# A nanobody against Flavobacterium Peptidase E

The target is Peptidase E from Flavobacterium: MKNKRLLLFLMVFSLAVSAFEMHKFYVSVTQINFAQDKKTIQITSRIFIDDLNNTLEKKHKKKFYIGSTKESDEELHLLKNYINENFSVKVNNKPKQVVYLDKEIEDDVIILYQVIRDIPKINSLEIKNTLLFDFLPEQQHIIHTQVLDKKQSALLTLENPAELLKY

The starting nanobody, numbered sequentially rather than by an antibody scheme, is: QVQLQESGGGLVQPGGSLRLSCAASGRTSGIKGMSWFRQAPGKEREFVAVAFLLLRATFYADSVQGRFTVSRDDAKNTVYLQMNSLKPEDTAVYYCAISYNSRDYTAIDYWGQGTQVTVSA

The two are predicted to dock like this:
């Protein structure tokens, strides 16, 4: 009797905690590498796929299935537009076109591959990332850069959505 | 079933450093987060740090930010906690934990047995 009451209490307490204290990490990670020999900036972003689909759903008021067999060409077009509107880079104080290459799904994470072409040298990068802020105001974007031997990092938030890094 | 084995605890002077290790064995497929918690005497177990495997991100409690670094070796299913600038307040049993949920650091599926860290003059 006593052991059954304790086990039931612990089980009920655990379920209640899980139901009311579901703490989610709202974070993405973007790696920015300068390939000097190719004169390109290579950008890889890792984002939770359900956060992305939910954000697009709220923005367009319809279900999105990015990363599944139900993904449509319209959804992919809207994704690319969303990325273009909410992720930008200035190289040496000049806005540069960030080109979408591809995406990859790894379990619950989407990996976005992008490049900036025709960059012979980097003195500074200004990275702005407002992805997901429309739906997730507590979202954080961790940015890691490598330009030759110099590695720098930044944390972008709703309050500070852009960072200037000098090399 | 997953087994977690912590190591690297011990006695250290204030300002010193320790490196904890946690090796996961058994059914390690699908692990999405490997984390560290700690429990000081008379206190509740508290979050310290997490490494999200697929996202490749780390997150820290405010009390250890800048002093502790979590890292991992995917080939060994091992997570590490480098603890620098240790303070008496860091004295605790440190627990490794894993989650199959990459979103909620309180949704722990398995706990290690713990390793004692003592910081005293």
């Amino acid at each position: 009797m006593k052991n059954k009451r304790l086990l039931l209490f612990l089980m009920v307490f655990s379920l209640a905690v899980s139901a009311f204290e579901m703490h989610k990490f709202y974070v993405s990670v973007t790696q920015i590498n300068f390939a000097q020999d190719k004169k390109t900036i290579q950008i890889t972003s890792r984002i939770f796929i359900d956060d992305l689909n939910n954000t697009l759903e709220k923005k367009h008021k319809k279900k999105f299935y990015i990363g599944s067999t139900k993904e449509s060409d319209e959804e992919l077009h809207l994704l690319k537009n969303y990325i273009n509107e909410n992720f930008s880079v200035k190289v040496n104080n000049k806005p540069k076109q960030v080109v979408y290459l591809d995406k990859e799904i790894e379990d619950d994470v989407i990996i976005l591959y992008q490049v900036i072409r025709d960059i012979p040298k980097i003195n500074s990068l200004e990275i702005k990332n407002t992805l997901l802020f429309d739906f997730l105001p507590e979202q954080q974007h961790i940015i890691h850069t490598q330009v030759l031997d110099k590695k720098q990092s930044a944390l972008l938030t709703l309050e500070n959505p852009a960072e200037l890094l000098k090399y | 079933q997953v087994q977690l084995q912590e190591s690297g605890g011990g006695l250290v002077q204030p300002g010193g450093s320790l490196r904890l290790s946690c090796a996961a064995s058994g059914r390690t497929s699908g692990i999405k987060g490997m984390s560290w918690f700690r429990q000081a005497p008379g206190k509740e177990r508290e979050f310290v740090a997490v490494a999200f495997l697929l996202l490749r991100a780390t997150f820290y409690a405010d009390s250890v930010q800048g002093r502790f670094t979590v890292s991992r070796d995917d080939a060994k299913n091992t997570v590490y906690l480098q603890m620098n600038s240790l303070k008496p307040e860091d004295t605790a049993v440190y627990y490794c934990a894993i989650s199959y949920n990459s979103r909620d650091y309180t949704a722990i599926d398995y706990w290690g047995q713990g390793t004692q860290v003592t910081v005293s003059a």

Every structure and binding outcome described here comes from computation, not from experiment.

## The CDRs and the target's loops

Trial 1 is K32Y+D104Y. The binder's K32, in CDR1, forms salt bridges with target D107 and D108, while D104, in CDR3, rests against target H23. Relative to the running best, still the starting design, the pair is predicted to weaken the association. The variant has no reliable placement on the target. Removing a positive charge beside two aspartates is a plausible cause, but the replacements cannot be separated.

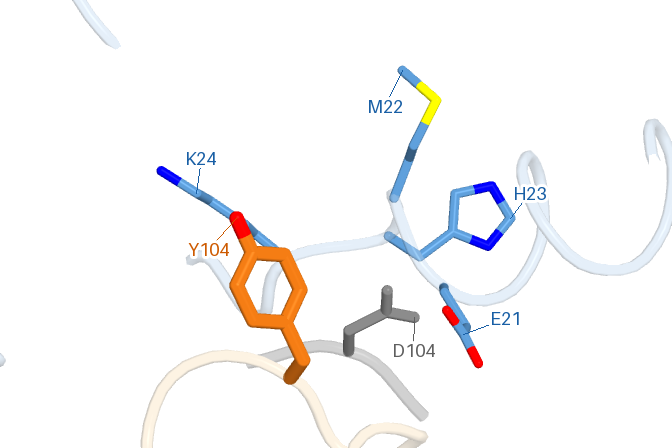
D104Y is shown near target E21 to K24, with the old side chain gray, the new one orange and target residues blue. Dashes in these pictures mark polar contacts in a single prediction; some don't hold up in repeat predictions, and the text doesn't count them.

Trial 2 is L54I+R56L, in CDR2. L54 lies against target E106, D107 and V109 and hydrogen-bonds through its backbone to target R46, which R56 also touches. With these replacements, the binder likely ranks above the running best, and both are kept. The pose shifts and binder R103 loses its backbone hydrogen bond to target F25, but I54 retains the leucine's contacts. L56 still touches target R46, now without two positive charges side by side. That relief is the likeliest explanation, though it is not tested alone.

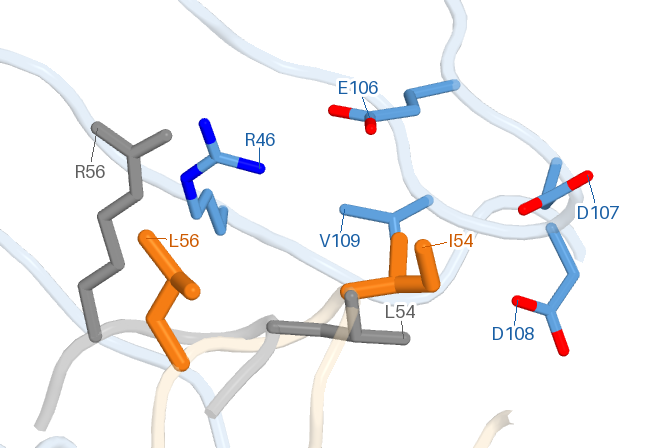
L54I+R56L is shown with target R46 and E106 to V109.

Trial 3 is T106P, replacing a CDR3 threonine that sits against target H23. Proline may make the binder less potent than the running best, according to the prediction. It meets target M22 instead, the pose moves, and binder F59 leaves target I142. Its ring restricts the backbone and may disturb how CDR3 lies along this loop.

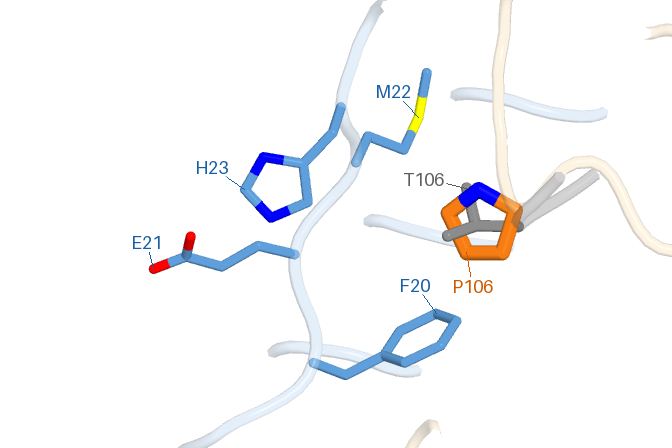
T106P is shown near target F20 to H23, with the old binder laid onto the new pose.

## CDR2, target F25 and the nearby strands

Trial 4 is F52P+L55R. F52 contacts target F25, and L55 nestles among target V27, R46 and F48. The variant shows much poorer predicted binding than the running best, and no dependable pose emerges. Arginine would bring a positive charge into a largely hydrophobic patch beside target R46, while proline could distort CDR2. Either might be responsible.

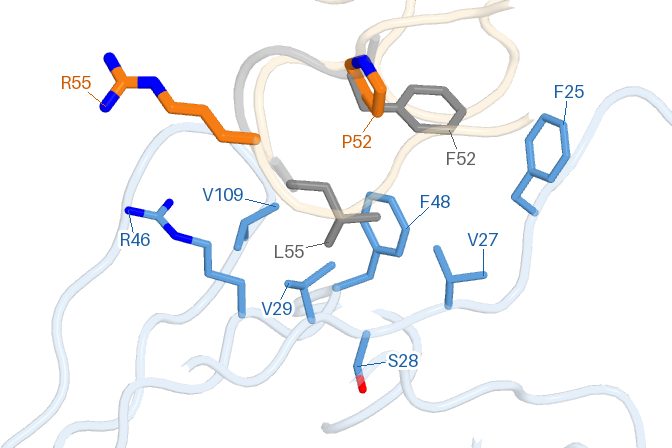
F52P+L55R is shown with target F25, V27, V29, R46 and F48, the variant laid onto the earlier design's pose.

Trial 5 is A57R, at an alanine that only grazes target V29 and I142. Predicted affinity is far lower than for the running best, and the complex cannot be modelled with confidence. A long, charged side chain probably fits badly against these hydrophobic residues, so a light contact need not mean there is room to grow.

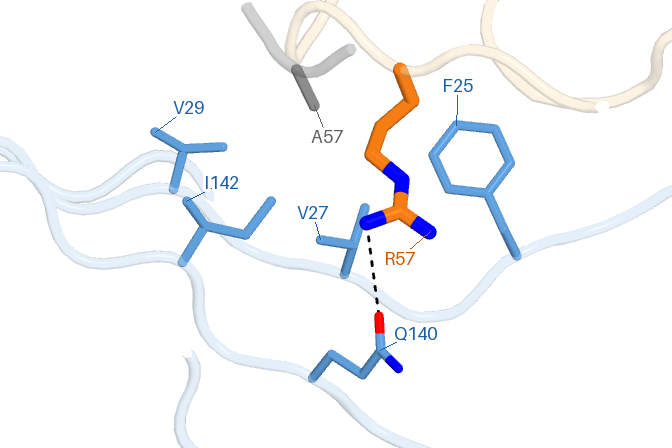
A57R is shown with target F25, V27, V29, Q140 and I142.

Trial 6 is F52N, removing the binder's aromatic ring from beside target F25. The replacement is predicted to strengthen the association relative to the running best, and it is carried forward. N52 itself only brushes target F25, but its neighbours rearrange. Binder L55 trades target V27 and R46 for F25 and V29, I54 leaves target E106, and R103 recovers its backbone hydrogen bond to target F25. A small, neutral, polar residue may let both loops settle more comfortably around that ring.

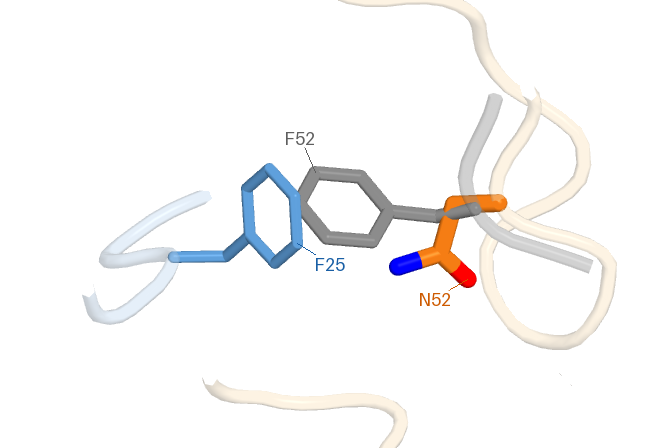
F52N is shown beside target F25.

## Around target D108 and F25

Trial 7 is S102E, at a CDR3 serine that hydrogen-bonds to target D108. With glutamate, the binder likely ranks below the running best. E102 reaches target F48 and D108 and bonds to the latter's backbone, but it also brings two carboxylates together. Their repulsion probably outweighs the added contact. Binder I54 also loses target D107, and L55 loses target V29.

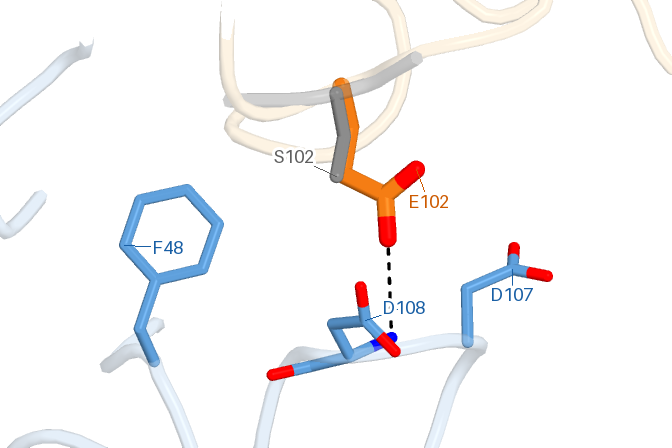
S102E is shown with target F48, D107 and D108.

Trial 8 is N52L, replacing the asparagine that skims target F25. The model suggests that leucine makes the binder less potent than the running best. L52 presses more fully against target F25, yet binder L55 moves back toward target V27 and R46, F59 loses target I142, and Y105 loses its backbone hydrogen bond to target H23. As with phenylalanine, hydrophobic bulk here seems to come at the expense of other contacts.

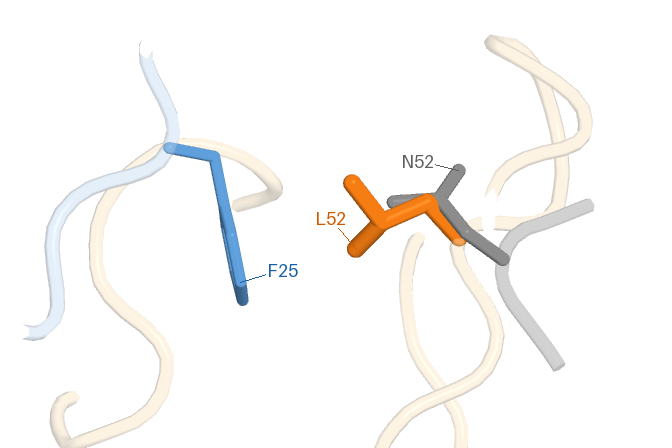
N52L is shown beside target F25.

Trial 9 is I54L+Y105L. I54 touches target D107 and V109 and makes a backbone hydrogen bond to target R46. Y105, in CDR3, lies across target H23 and F25, pairing its backbone with that of H23. The variant shows poorer predicted binding than the running best. L54 keeps its contacts and adds target E106, whereas L105 holds no lasting contact. The pose shifts, and binder L55, F59 and R103 all lose interactions with target F25. Suspicion falls on the missing tyrosine, though this pair cannot establish that.

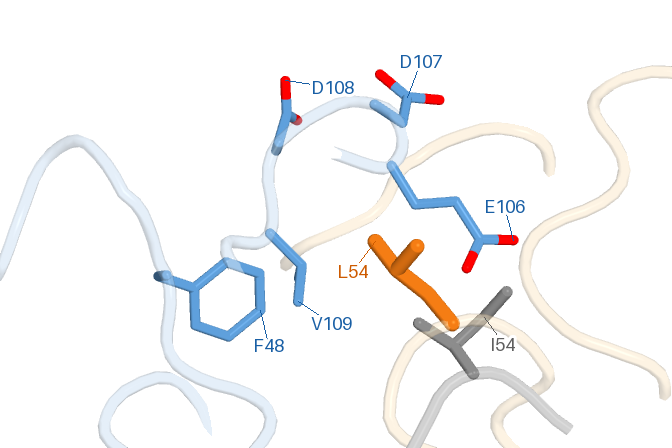
I54L is shown with target F48 and E106 to V109.

## CDR3 along the target's H23–F25 loop

Trial 10 is V50Q+R103I. V50 touches target F25. R103 hydrogen-bonds to the backbone of F25, lies along target F48 and forms a salt bridge with target D51. Computed affinity falls far below that of the running best. Q50 still meets target F25, and I103 touches target F48 and D108, but the arginine's hydrogen bonds and salt bridge are gone. Those losses probably matter most, although V50Q may contribute.

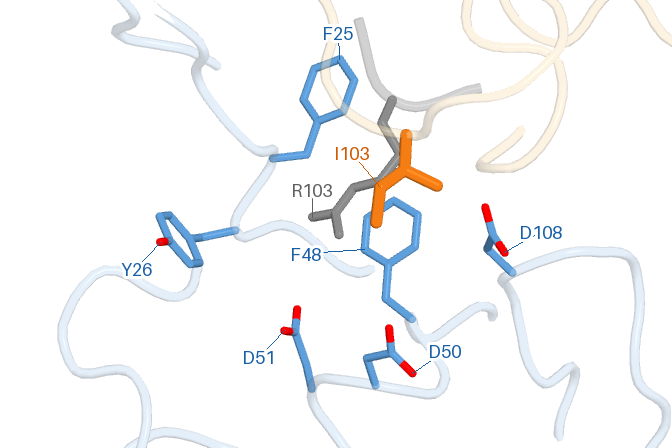
R103I is shown with target F25, Y26, F48, D50, D51 and D108.

Trial 11 is Y105L alone, removing the tyrosine that spans target H23 and F25. Relative to the running best, it weakens the predicted association. Leucine makes only glancing contact with target H23, and the backbone hydrogen bond disappears. The pose shifts, binder D104 leaves target H23, and L55 leaves target F25 and V29. Tyrosine's broad side chain appears to hold this stretch in register. This replacement could account for the decline in trial 9 without help from I54L.

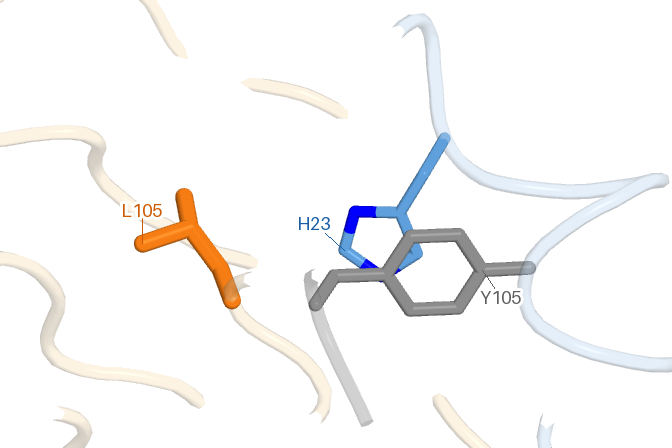
Y105L is shown beside target H23, with the old binder laid onto the new pose.

Trial 12 is L53I+Y105F. L53 just reaches target E106, while Y105 contacts target H23 and F25. With this pair, the binder likely ranks below the running best. In the shifted pose, I53 has no consistent partner, and F105 keeps target F25 but loses H23, backbone hydrogen bond included. An aromatic ring alone may therefore be insufficient, though the accompanying L53I leaves the role of the hydroxyl unproven.

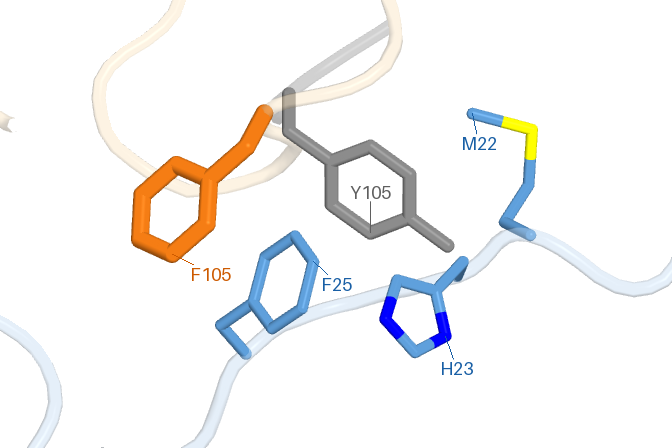
Y105F is shown with target M22, H23 and F25.

## CDR2 and CDR3 around target F25 and F48

Trial 13 is N52K, again at the asparagine on the fringe of target F25. Lysine may render the binder far less potent than the running best, by this prediction. K52 finds no stable partner and the pose moves. Binder L55 and F59 come away from target F25, and R103 loses its backbone pairing with it. A long, charged side chain seems to disrupt this cluster while offering nothing in return.

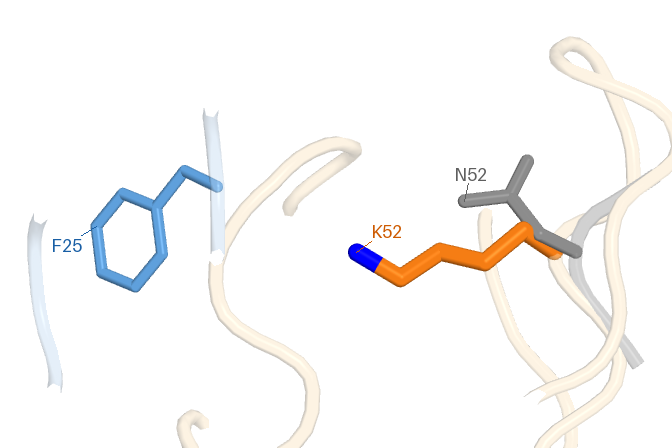
N52K is shown beside target F25.

Trial 14 is N52Y+I54D. N52 lightly touches target F25, and I54 sits against target D107 and V109, its backbone bonded to target R46. The variant shows much poorer computed binding than the running best, with no trustworthy pose. Aspartate would face the target's acidic E106–D108 stretch, and tyrosine restores bulk at position 52. Both are plausible liabilities.

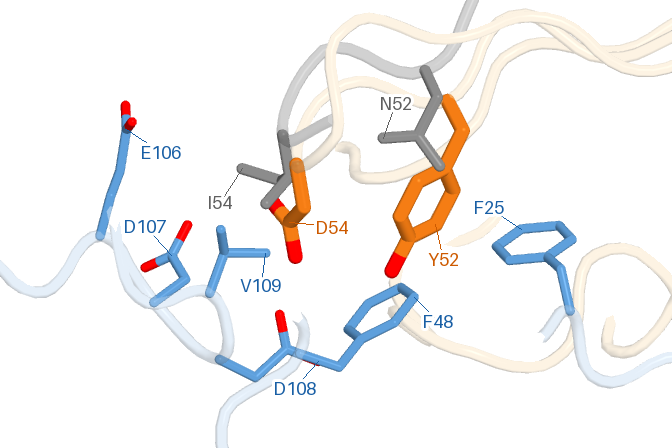
N52Y+I54D is shown with target F25, F48 and E106 to V109.

Trial 15 is L53E+R103H. L53 makes marginal contact with target E106, while R103 engages target F25, F48 and D51. Predicted affinity is far lower than for the running best. E53 has no persistent contact. H103 preserves the backbone pairing with target F25, touches target K24 and F48, and hydrogen-bonds to target D50 and D51, but forms no salt bridge. Mostly neutral histidine may be a poor substitute for arginine, and E53 may be repelled by target E106.

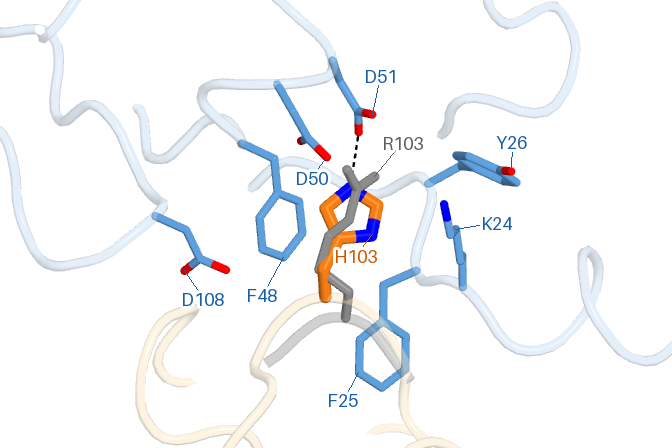
R103H is shown with target K24 to Y26, F48, D50, D51 and D108.

Trial 16 is N52D+D104Y, at residues that graze target F25 and rest against target H23, respectively. The pair is predicted to weaken the association greatly relative to the running best. D52 still grazes F25, and Y104 meets target M22 instead of H23. Binder R103 gains a salt bridge with target D50, but I54 loses target D107 and L55 loses target F25 and V29. Placing a charge beside an aromatic ring may be costly, although these contacts do not clearly explain so large a drop.

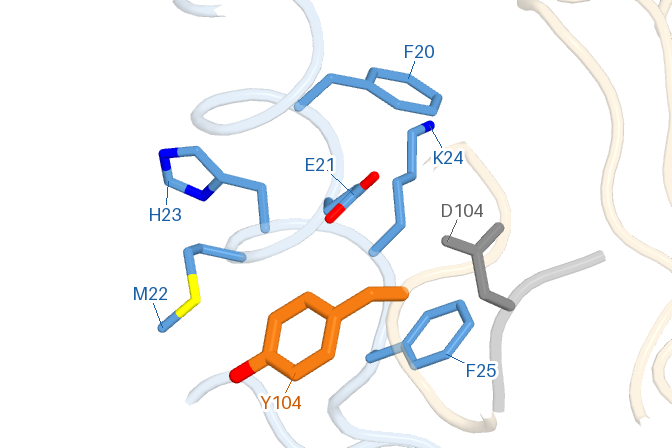
D104Y is shown with target F20 to F25.

Trial 17 is K32Y+R103Q. K32 forms a salt bridge with target D107, and R103 forms one with target D51 besides engaging target F25 and F48. With both replaced, the binder likely ranks far below the running best. No convincing pose is found. Stripping positive charge from opposite both acidic sites is a reasonable explanation, though the share of each is unknown.

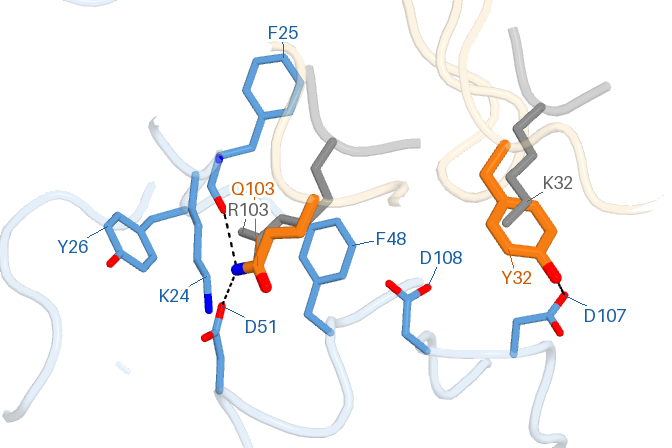
K32Y+R103Q is shown with target K24 to Y26, F48, D51, D107 and D108.

## CDR2 across the target's strands

Trial 18 is L55I+F59R. L55 touches target F25, V29 and F48, and F59 touches target F25, V27 and I142. The pair may make the binder more potent than the running best, the prediction indicates, and both replacements are kept. I55 sits among target V27, R46, I47, F48 and V109, while R59 stays against target F25 and hydrogen-bonds to target Q140. Binder N52 closes on target F25 and Y105 gains target K24, though D104 leaves target H23. Isoleucine's branching may fit the strand surface better, and arginine combines a nonpolar stem with a polar tip, but neither can be credited alone.

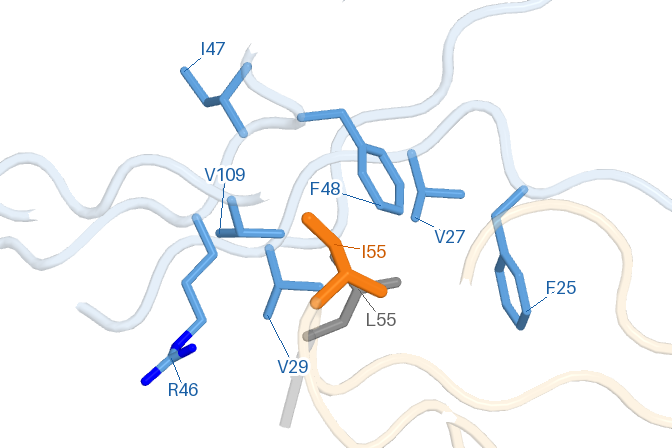
L55I is shown with target F25, V27, V29, R46 to F48 and V109.

## What the target wants

The best design overall carries F52N+L54I+L55I+R56L+F59R. It has a confidently modelled interface and is predicted to bind far better than the starting nanobody.

Its sequence is: QVQLQESGGGLVQPGGSLRLSCAASGRTSGIKGMSWFRQAPGKEREFVAVANLIILATRYADSVQGRFTVSRDDAKNTVYLQMNSLKPEDTAVYYCAISYNSRDYTAIDYWGQGTQVTVSA

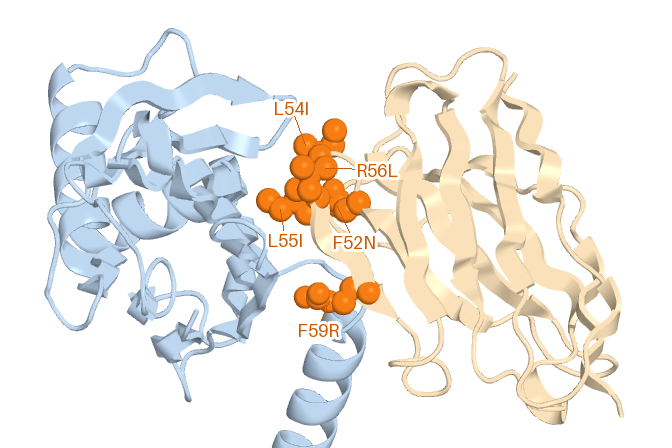
The whole final complex is shown with the target pale blue, the binder pale orange and the side chains that differ from the start as orange spheres.

The predictions favor a binder that surrounds target F25, here with V50, N52, A57, R59, R103 and Y105. Position 52 does best with small, neutral asparagine, ahead of phenylalanine, leucine and lysine, and position 57 prefers alanine to arginine.

Against the target's strands, they favor aliphatic side chains at binder positions 54 to 56, with I55 in the patch formed by target V27, F48 and V109 and uncharged L56 beside target R46. At position 59, arginine can reach target Q140. These preferences come from paired replacements, so they are less certain individually.

In CDR3, they favor Y105 and T106 along the target's H23 loop, and S102 as a neutral partner for target D108. Binder R103 and K32 supply positive charge opposite target D51 and D107. Every variant lacking either is predicted to bind less well, though each also carries another replacement.

The things to avoid, on these predictions, are like charges facing target R46 or the acidic E106–D108 stretch, bulk or charge at positions 52 and 57, and proline at 106. A fuller contact at one residue appears to be of little use if it pulls the neighbours away from the target.